Reshaping a minibinder against an Lrp/AsnC domain protein

The target was an Lrp/AsnC ligand binding domain-containing protein from Nitrososphaerota, or possibly one domain of it.

Target sequence: MNKAFVLLNVKSGYEDSIKDALKKIRGVTISHAIYGKYDFMITMESSTQDELKIDIFALRKMTGVTSTLSMIVIE

Starting binder sequence: MKKIEIHVSREKAVEIAKEILEKLAEEVSEEGSKIVKEAGKELLELLKEKEKDSVIFEDEDGNQIIIRADN

Here is the predicted structure of the unmutated complex.
């Protein structure tokens, strides 16, 4: 199992739509509001490195996401 | 897009990744910092236990720091 967390920064006014969208992304296990330079931290897991990379890319593409920083562990 | 790859002992890989993690945790609220550190600690345990061999820090532009445990 490949695992990551992703820190997200979101555009003002998009917080609720982002929370709703996160519920629909495969591989997202837990989300936290953390505030500061980053607004949320998302934990993720997938059975393959490729699936995890696709899922992280999908997070980056969400409307309202302005920046991301991921910590990823792989084989 | 920039990629930096570091090949070190497992012990050193954990130390470097922990240092980066701690600097990231300083960027958020005090309560958020605890959450970030705990999540990162869980990921680093996978490296320490040899379940995983690499840690990657990646931003939205695809810039990466890759830390590989050589043992």
């Amino acid at each position: 199992m490949n695992k990551a967390f992703v820190l997200l920064n979101v555009k003002s006014g998009y917080e609720d739509s982002i929370k709703d969208a996160l519920k629909k992304i495969r591989g997202v296990t837990i989300s936290h509001a953390i505030y500061g330079k980053y607004d949320f931290m998302i934990t993720m897991e997938s059975s393959t490195q490729d699936e995890l990379k696709i899922d992280i890319f999908a997070l980056r593409k969400m409307t309202g996401v302005t920046s991301t920083l991921s910590m990823i562990v792989i084989e | 897009m920039k990629k930096i790859e570091i090949h070190v002992s497992r012990e050193k890989a954990v130390e470097i990744a922990k240092e980066i993690l701690e600097k990231l945790a300083e960027e958020v609220s005090e309560e958020g910092s605890k959450i970030v550190k705990e999540a990162g600690k869980e990921l680093l345990e996978l490296l320490k236990e040899k379940e995983k061999d690499s840690v990657i820090f990646e931003d939205e532009d695809g810039n990466q720091i890759i830390i590989r445990a050589d043992n």

All structures and binding outcomes here were computed, and none was measured.

1. The first step made V28Q, L43I and S54A in the binder. Loop residue Val28 had touched target Ile34 and Tyr38; Leu43, in helix 2, target Lys3, Ala4, Met71 and Val73; and Ser54, in strand 2, target Ile74. The changes seemed to help predicted binding, and this design became the incumbent, the base for further changes. Gln28 hydrogen-bonded to the backbone of target Tyr38, Ile43 lay against target Phe5, Met71 and Val73, and Ala54 kept serine's contacts. The new bond or the more hydrophobic packing may have helped, though neither was isolated.

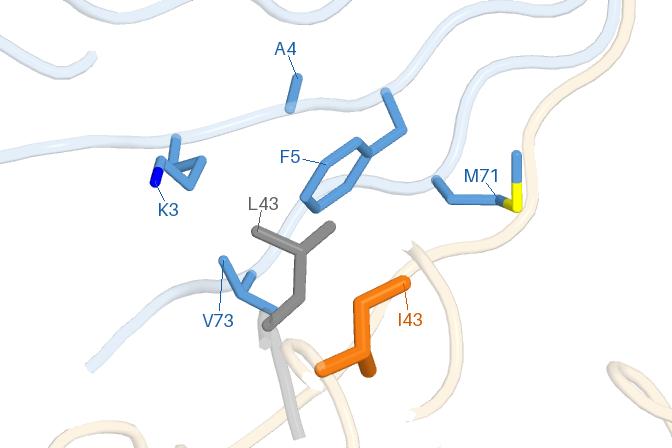
L43I, with the old side chain gray, the new one orange, and target Lys3, Ala4, Phe5, Met71 and Val73 blue. Only one of the repeated predictions is pictured each time, with dashes for its possible hydrogen bonds; some don't hold up in repeat predictions, and the text doesn't count them.

2. Next came L21G, F57V and E58D. Leu21, in helix 1, had grazed target Met71. In strand 2, Phe57 had rested on that methionine, while Glu58 bonded to target Arg60 and Ser70. With these changes, the binder was predicted to be much weaker. Asp58 kept both partners and Val57 touched target Leu69 and Met71, so lost hydrophobic bulk or a helix loosened by glycine seemed likelier causes.

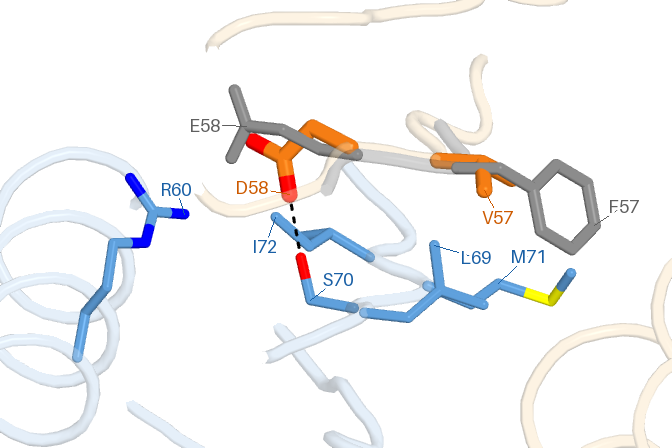
E58D and F57V beside target Arg60, Leu69, Ser70, Met71 and Ile72.

3. This step combined L21I, Q28R and A54S. Leu21 had grazed target Met71, Gln28 had bonded to target Tyr38, and Ala54 had paired with target Ile74. The combination greatly impaired modelled binding. Ile21 and Ser54 behaved like their predecessors, but Arg28 only skimmed target Leu7, Asn9 and Leu69, and its neighbours lost backbone bonds to target Tyr35 and Lys37. Arginine probably displaced the loop.

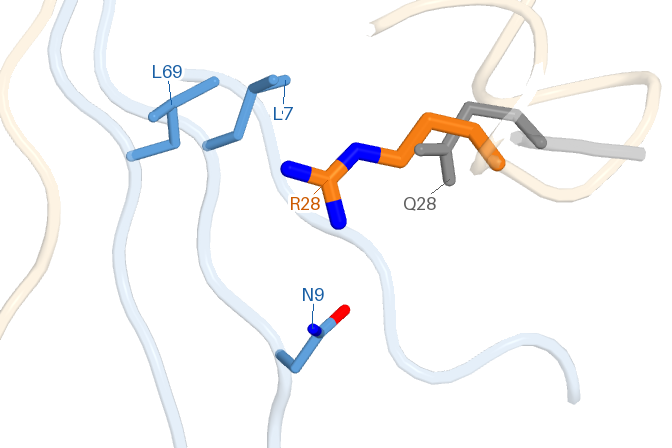
Q28R near target Leu7, Asn9 and Leu69, with the old binder laid onto the new pose.

4. L24I, A39L and D53W followed. Leu24, in helix 1, had touched target Leu69; Ala39, in helix 2, target Phe5 and Met41; and Asp53, in strand 2, target Ile74 and Glu75. The set appeared to hurt predicted binding. Ile24 shifted to target Leu7, Leu39 also reached target Thr43, and Trp53 added a bond to target Glu75. However, three other helix 2 residues lost contacts, suggesting that leucine crowded that helix.

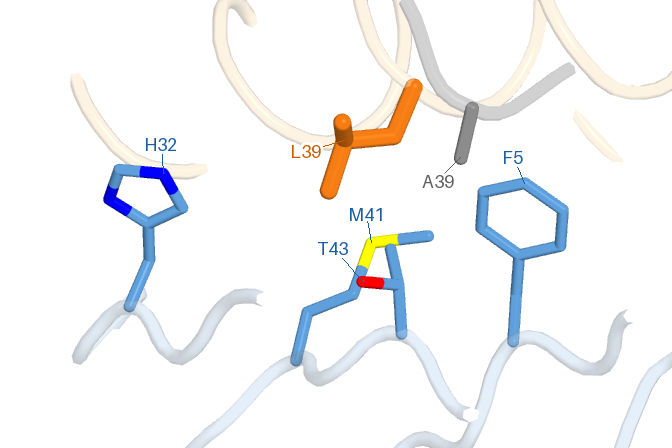
A39L among target Phe5, His32, Met41 and Thr43.

5. The changes were L24M, S29E and D53E. Leu24 had touched target Leu69, loop residue Ser29 had bonded twice to the backbone of target Tyr35, and Asp53 had paired with target Ile74. Once they were introduced, computed binding weakened. Met24 added target Met71 and Glu53 kept aspartate's contacts, while Glu29 lacked serine's side-chain bond. These contacts did not clearly explain the decline.

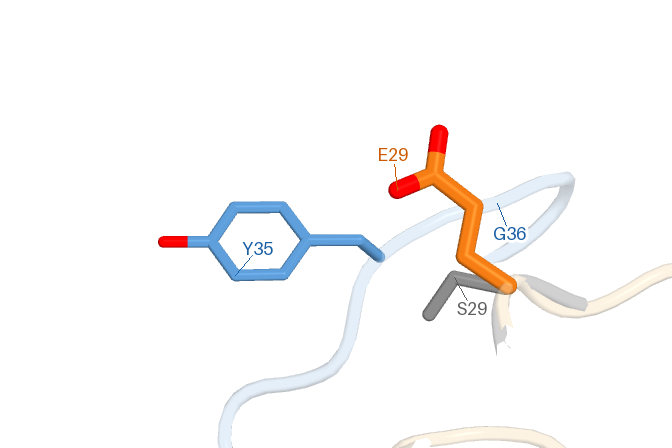
S29E beside target Tyr35 and Gly36.

6. E27D, A39V and F57H were tried together. Glu27, in helix 1, had formed a salt bridge with target Lys37, Ala39 had touched target Phe5 and Met41, and Phe57 had covered target Met71. The trio sharply reduced predicted affinity. The shorter Asp27 lost the bridge, Val39 kept alanine's partners, and His57 moved to target Leu69 and Ser70. Losing either the charge pair or the phenyl ring's packing could have mattered.

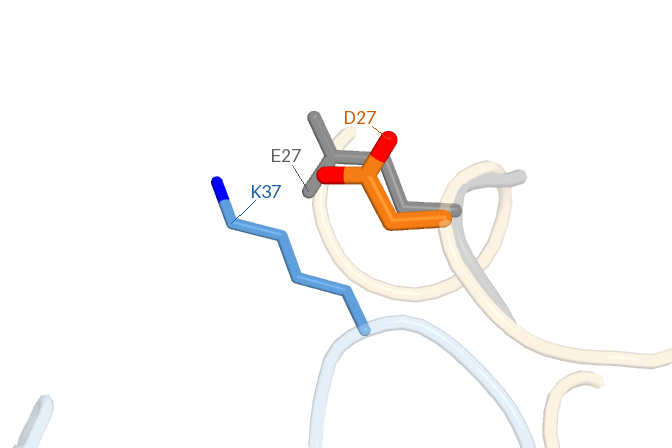
E27D beside target Lys37.

7. This step made I35V, E60K and R68L. Ile35, in helix 2, had touched target His32, Ile34 and Met41. Loop residue Glu60 had bonded to the backbone of target Thr68, and Arg68, in strand 3, to that of target Glu75. Predicted binding suffered badly. Val35 retained its partners, but Lys60 lost the side-chain bond and Leu68 made no lasting contact. Lysine may also have been repelled by target Arg60.

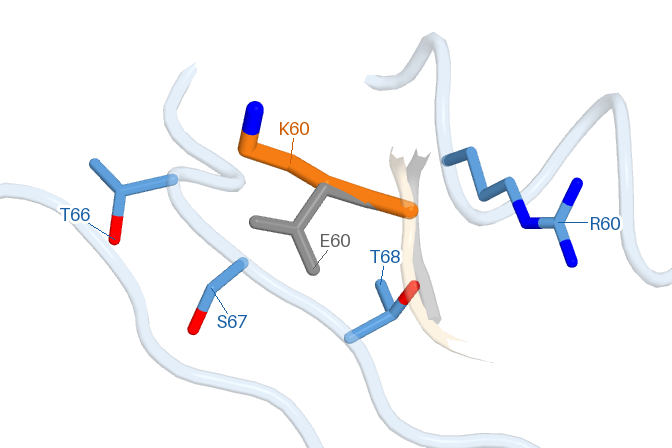
E60K near target Arg60, Thr66, Ser67 and Thr68.

8. Next were E27G, D53A and A54P. Glu27 had bridged to target Lys37, and Asp53 and Ala54 had both made backbone bonds with target Ile74. With these in place, the binder was expected to be far weaker. The bridge and both bonds disappeared. Proline has no amide hydrogen to donate, so it plausibly unzipped this end of the strand pairing.

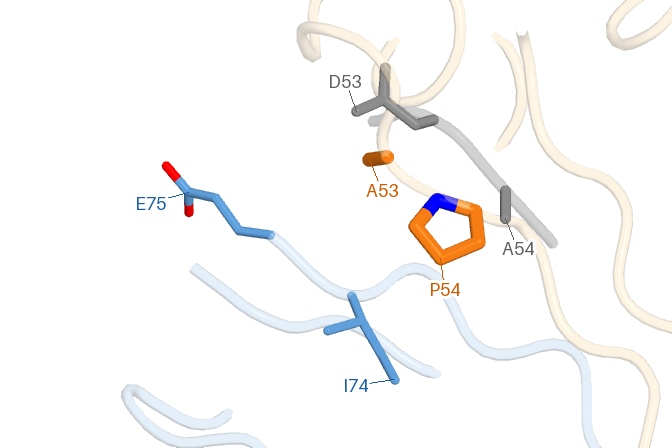
A54P and D53A beside target Ile74 and Glu75.

9. S29D, L46K and K52A followed. Ser29 had bonded to target Tyr35, and Leu46, in helix 2, had touched target Val73. Loop residue Lys52 had contacted target Met1, Val73 and Ile74 and formed a salt bridge with target Glu75. The set improved predicted binding and became the incumbent. Asp29 kept the backbone pairing, Lys46 and Ala52 only brushed the target, and Gln28 settled against target Ile34 and Tyr38. A better-seated loop may have helped, but the contacts, several of which were lost, offered no full explanation.

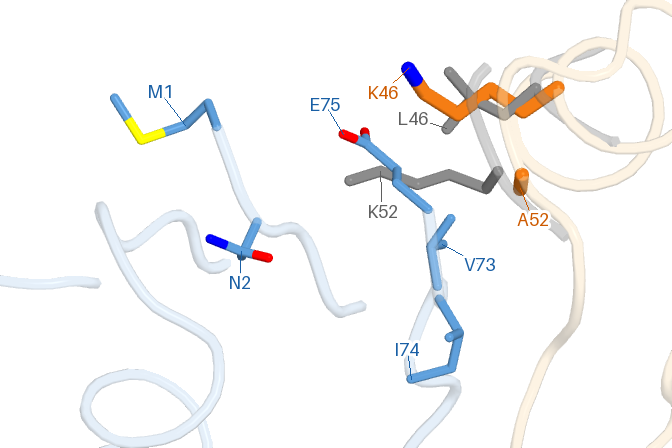
K52A and L46K near target Met1, Asn2, Val73, Ile74 and Glu75.

10. The new incumbent received L24I, K37L and G62E. Leu24 had touched target Leu7 and Leu69, whereas binder Lys37, in helix 2, and Gly62, in strand 3, had no regular partners. The changes seemed neutral for predicted binding and were not kept. Ile24 retained only target Leu69, and Glu62 formed a salt bridge with target Arg60. These effects may have been small or have cancelled.

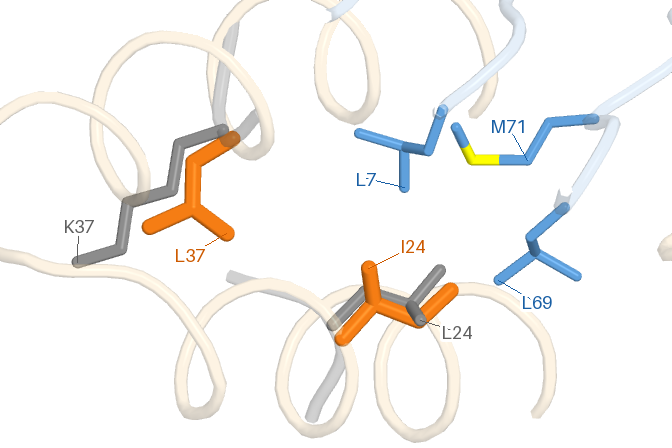
L24I and K37L, shown with target Leu7, Leu69 and Met71.

11. This step combined I35N, I43V and F57T. Ile35 had lain against target His32 and Met41, Ile43 against target Phe5 and Met71, and Phe57 against that same Met71. Afterward, computed binding was much weaker. The binder could not be placed reliably, so its new contacts were unknown. Making three hydrophobic side chains smaller or polar probably removed too much of the interface core.

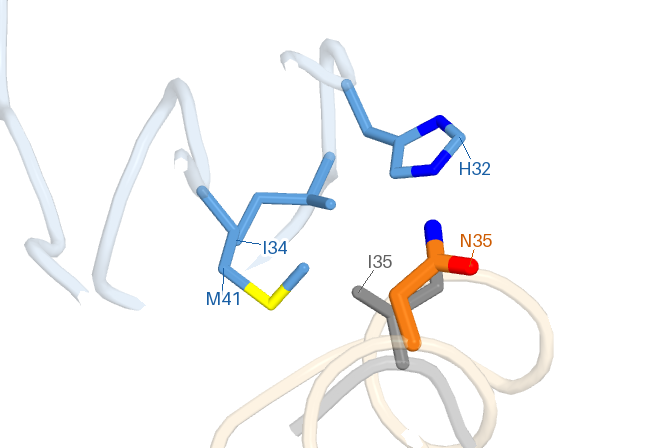
I35N, shown with target His32, Ile34 and Met41.

12. The changes were E19K, K50R and I56V. Binder Glu19, in helix 1, and Lys50, in a loop, had no consistent target contact. Ile56, in strand 2, had paired with target Ile72 and leaned on target Ile74. The set left predicted binding about the same, and the incumbent stayed. Val56 preserved both contacts and the other two remained unengaged, suggesting that a smaller branched side chain sufficed.

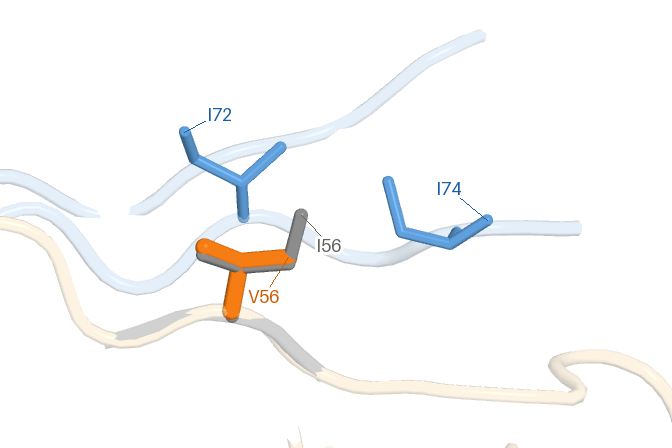
I56V beside target Ile72 and Ile74.

13. Q28L, I43Y and D53Y came next. Gln28 had touched target Ile34 and bonded to target Tyr38, Ile43 had covered target Phe5 and Met71, and Asp53 had paired with target Ile74. They appeared to hurt modelled binding. Both tyrosines gained contacts, Tyr43 bonding to the backbone of target Ala4 and Phe5. Yet Leu28 lost its hydrogen bond, binder Glu27 its salt bridge, and binder Glu42 its packing on target Lys3 and Phe5. The added bulk may have displaced more useful interactions.

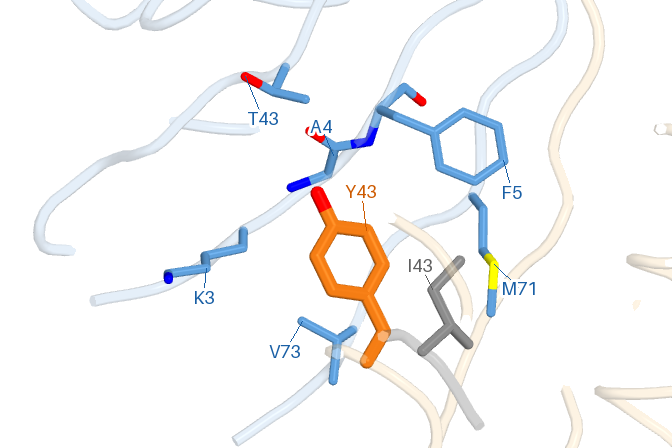
I43Y among target Lys3, Ala4, Phe5, Thr43, Met71 and Val73.

14. This step made Q28L, I56T and E60L. The Gln28 and Glu60 side chains had bonded to the target backbone at Tyr38 and Thr68, respectively, and Ile56 had touched target Ile74. The resulting binder was predicted to be far weaker. Both leucines found packing, but neither side chain could hydrogen-bond, and Thr56 no longer leaned on target Ile74. Each position had plausibly received the opposite of the polarity that suited it.

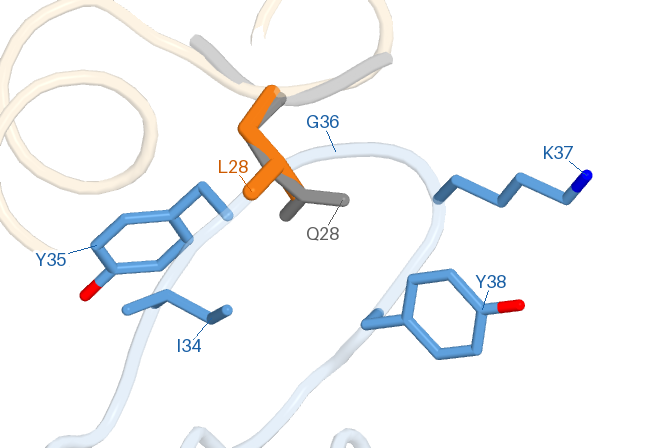
Q28L beside the target loop from Ile34 to Tyr38.

15. D53R, A54E and I56A all fell in strand 2. Asp53 and Ala54 had paired with target Ile74, which Ile56 had touched from the side. Together the changes impaired predicted binding. The backbone bonds survived and Arg53 reached target Glu75, but Ala56 lost the contact with target Ile74. Alanine was probably too short to cover it.

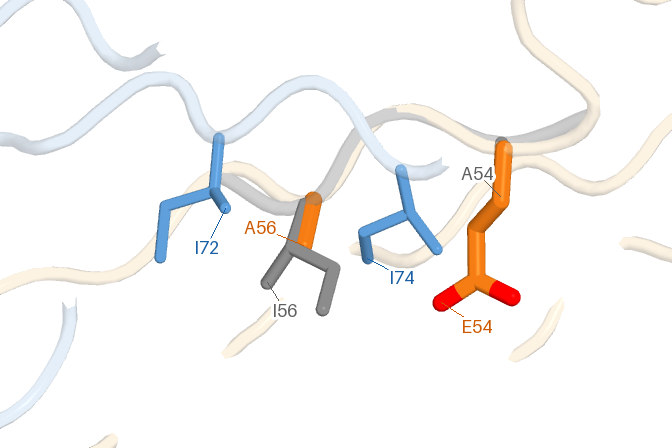
I56A and A54E beside target Ile72 and Ile74.

16. Next were Q28L, E51K and F57Y. Gln28 had engaged target Ile34 and Tyr38, loop residue Glu51 had grazed target Glu75, and Phe57 had rested on target Met71. Computed binding fell steeply. Leu28 and Lys51 hardly reached the target, Tyr57 shifted to target Leu69, and binder Glu60 lost its bonds to target Thr68. The added hydroxyl may have fitted poorly, compounding the loss of glutamine.

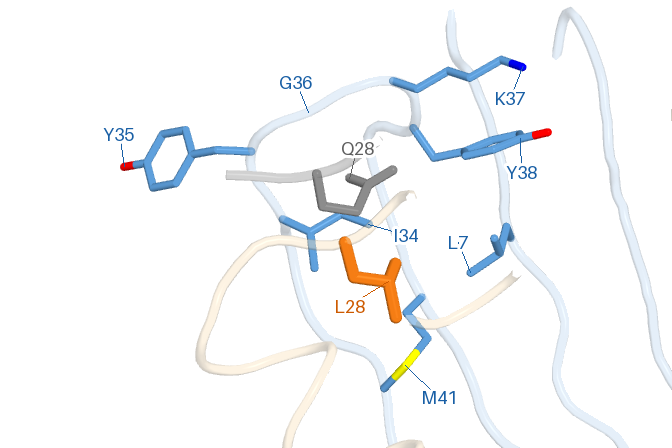
Q28L near target Leu7, Ile34 to Tyr38, and Met41.

17. A39I, E42Q and F57P were combined. Ala39 had touched target Phe5, as had its helix neighbour Glu42, which also bridged to target Lys3, while Phe57 had covered target Met71. Once changed, the binder was expected to hold much more weakly. Ile39 moved to target Met41 and Thr43, Gln42 disengaged, and Pro57 scarcely met the target. Binder Lys3 also approached the like charge of target Lys53. A distorted strand and a lost salt bridge were both plausible causes.

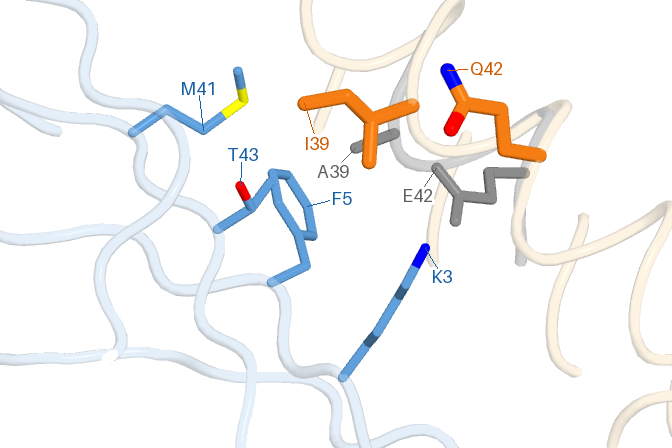
A39I and E42Q near target Lys3, Phe5, Met41 and Thr43.

18. This step made L24A, I35E and D53L. Leu24 had touched target Leu7 and Leu69; Ile35, target His32 and Met41; and Asp53, target Ile74. The combination lowered predicted affinity. Ala24 hardly reached the target, Glu35 traded target Met41 for Ile34, and Leu53 kept its backbone bond. Reduced hydrophobic cover, with a charge on a largely nonpolar patch, was the likely cost.

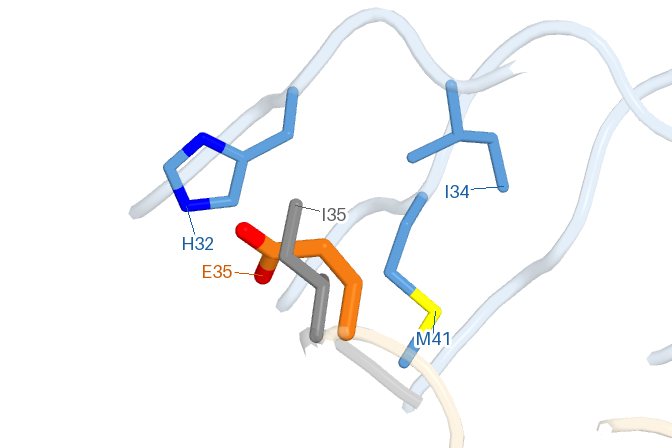
I35E among target His32, Ile34 and Met41.

19. D29S and A52K restored two starting residues, alongside I56V. Asp29 had paired with target Tyr35, Ala52 had skimmed the target's C-terminus, and Ile56 had contacted target Ile72 and Ile74. The set seemed to hurt predicted binding. Ser29 regained its extra bond, Lys52 touched target Val73 and Ile74, and Val56 kept its partners, so the contacts did not explain the result. Since valine had been tolerated in step 12, the incumbent probably benefited from Asp29, Ala52 or both.

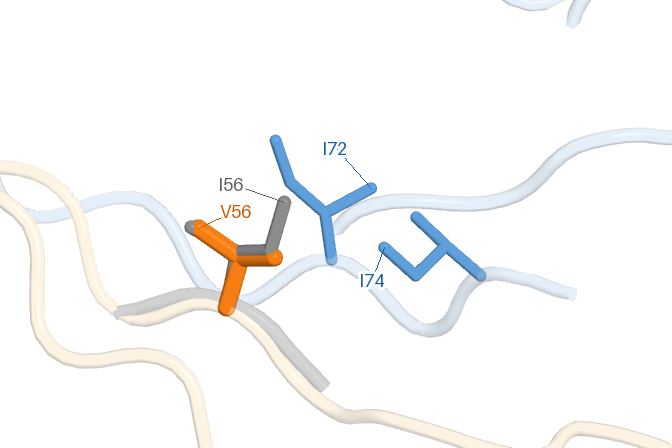
I56V, shown with target Ile72 and Ile74.

The best design overall came from step 9 and carried V28Q, S29D, L43I, L46K, K52A and S54A. It was predicted to bind better than the start, with a confidently modelled interface.

Final binder sequence: MKKIEIHVSREKAVEIAKEILEKLAEEQDEEGSKIVKEAGKEILEKLKEKEADAVIFEDEDGNQIIIRADN

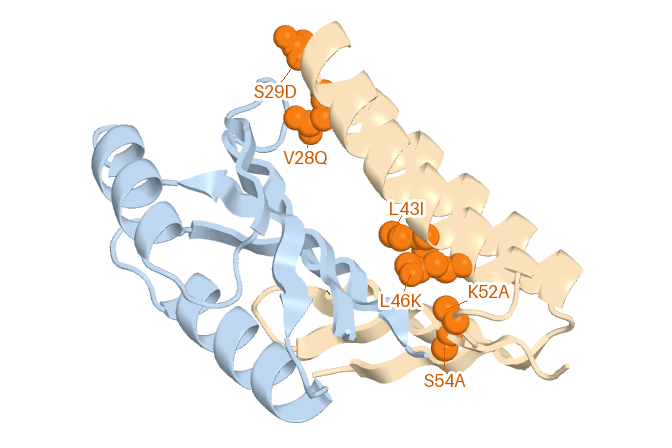
The whole final complex, with the target pale blue, the binder pale orange, and side chains that differ from the start as orange spheres.

Because changes came in threes, the preferences of single positions remained inferences. The predictions favored a binder whose residues 53 to 60 paired with the target backbone from Thr68 to Ile74. Along that edge they favored isoleucine or valine at 56, phenylalanine at 57 against target Met71, and glutamates at 58 and 60 for target Arg60 and Thr68. Every design that replaced Phe57 or Glu60 fared far worse.

On the binder's helices, the predictions favored hydrophobic side chains sized to the target's sheet: Leu24 against target Leu7 and Leu69, Ile35 against target His32 and Met41, and a small Ala39 with Ile43 against target Phe5. Around this core they favored polar residues, with Glu27 and Glu42 bridging to target Lys37 and Lys3, and Gln28 and Asp29 bonding to the target loop at Tyr38 and Tyr35. Alanine at binder position 52 may also have helped. They disfavored designs with proline in the pairing strand, extra bulk at 39 or 43, polar side chains in the core, or leucine in place of a hydrogen-bonding side chain at 28 or 60.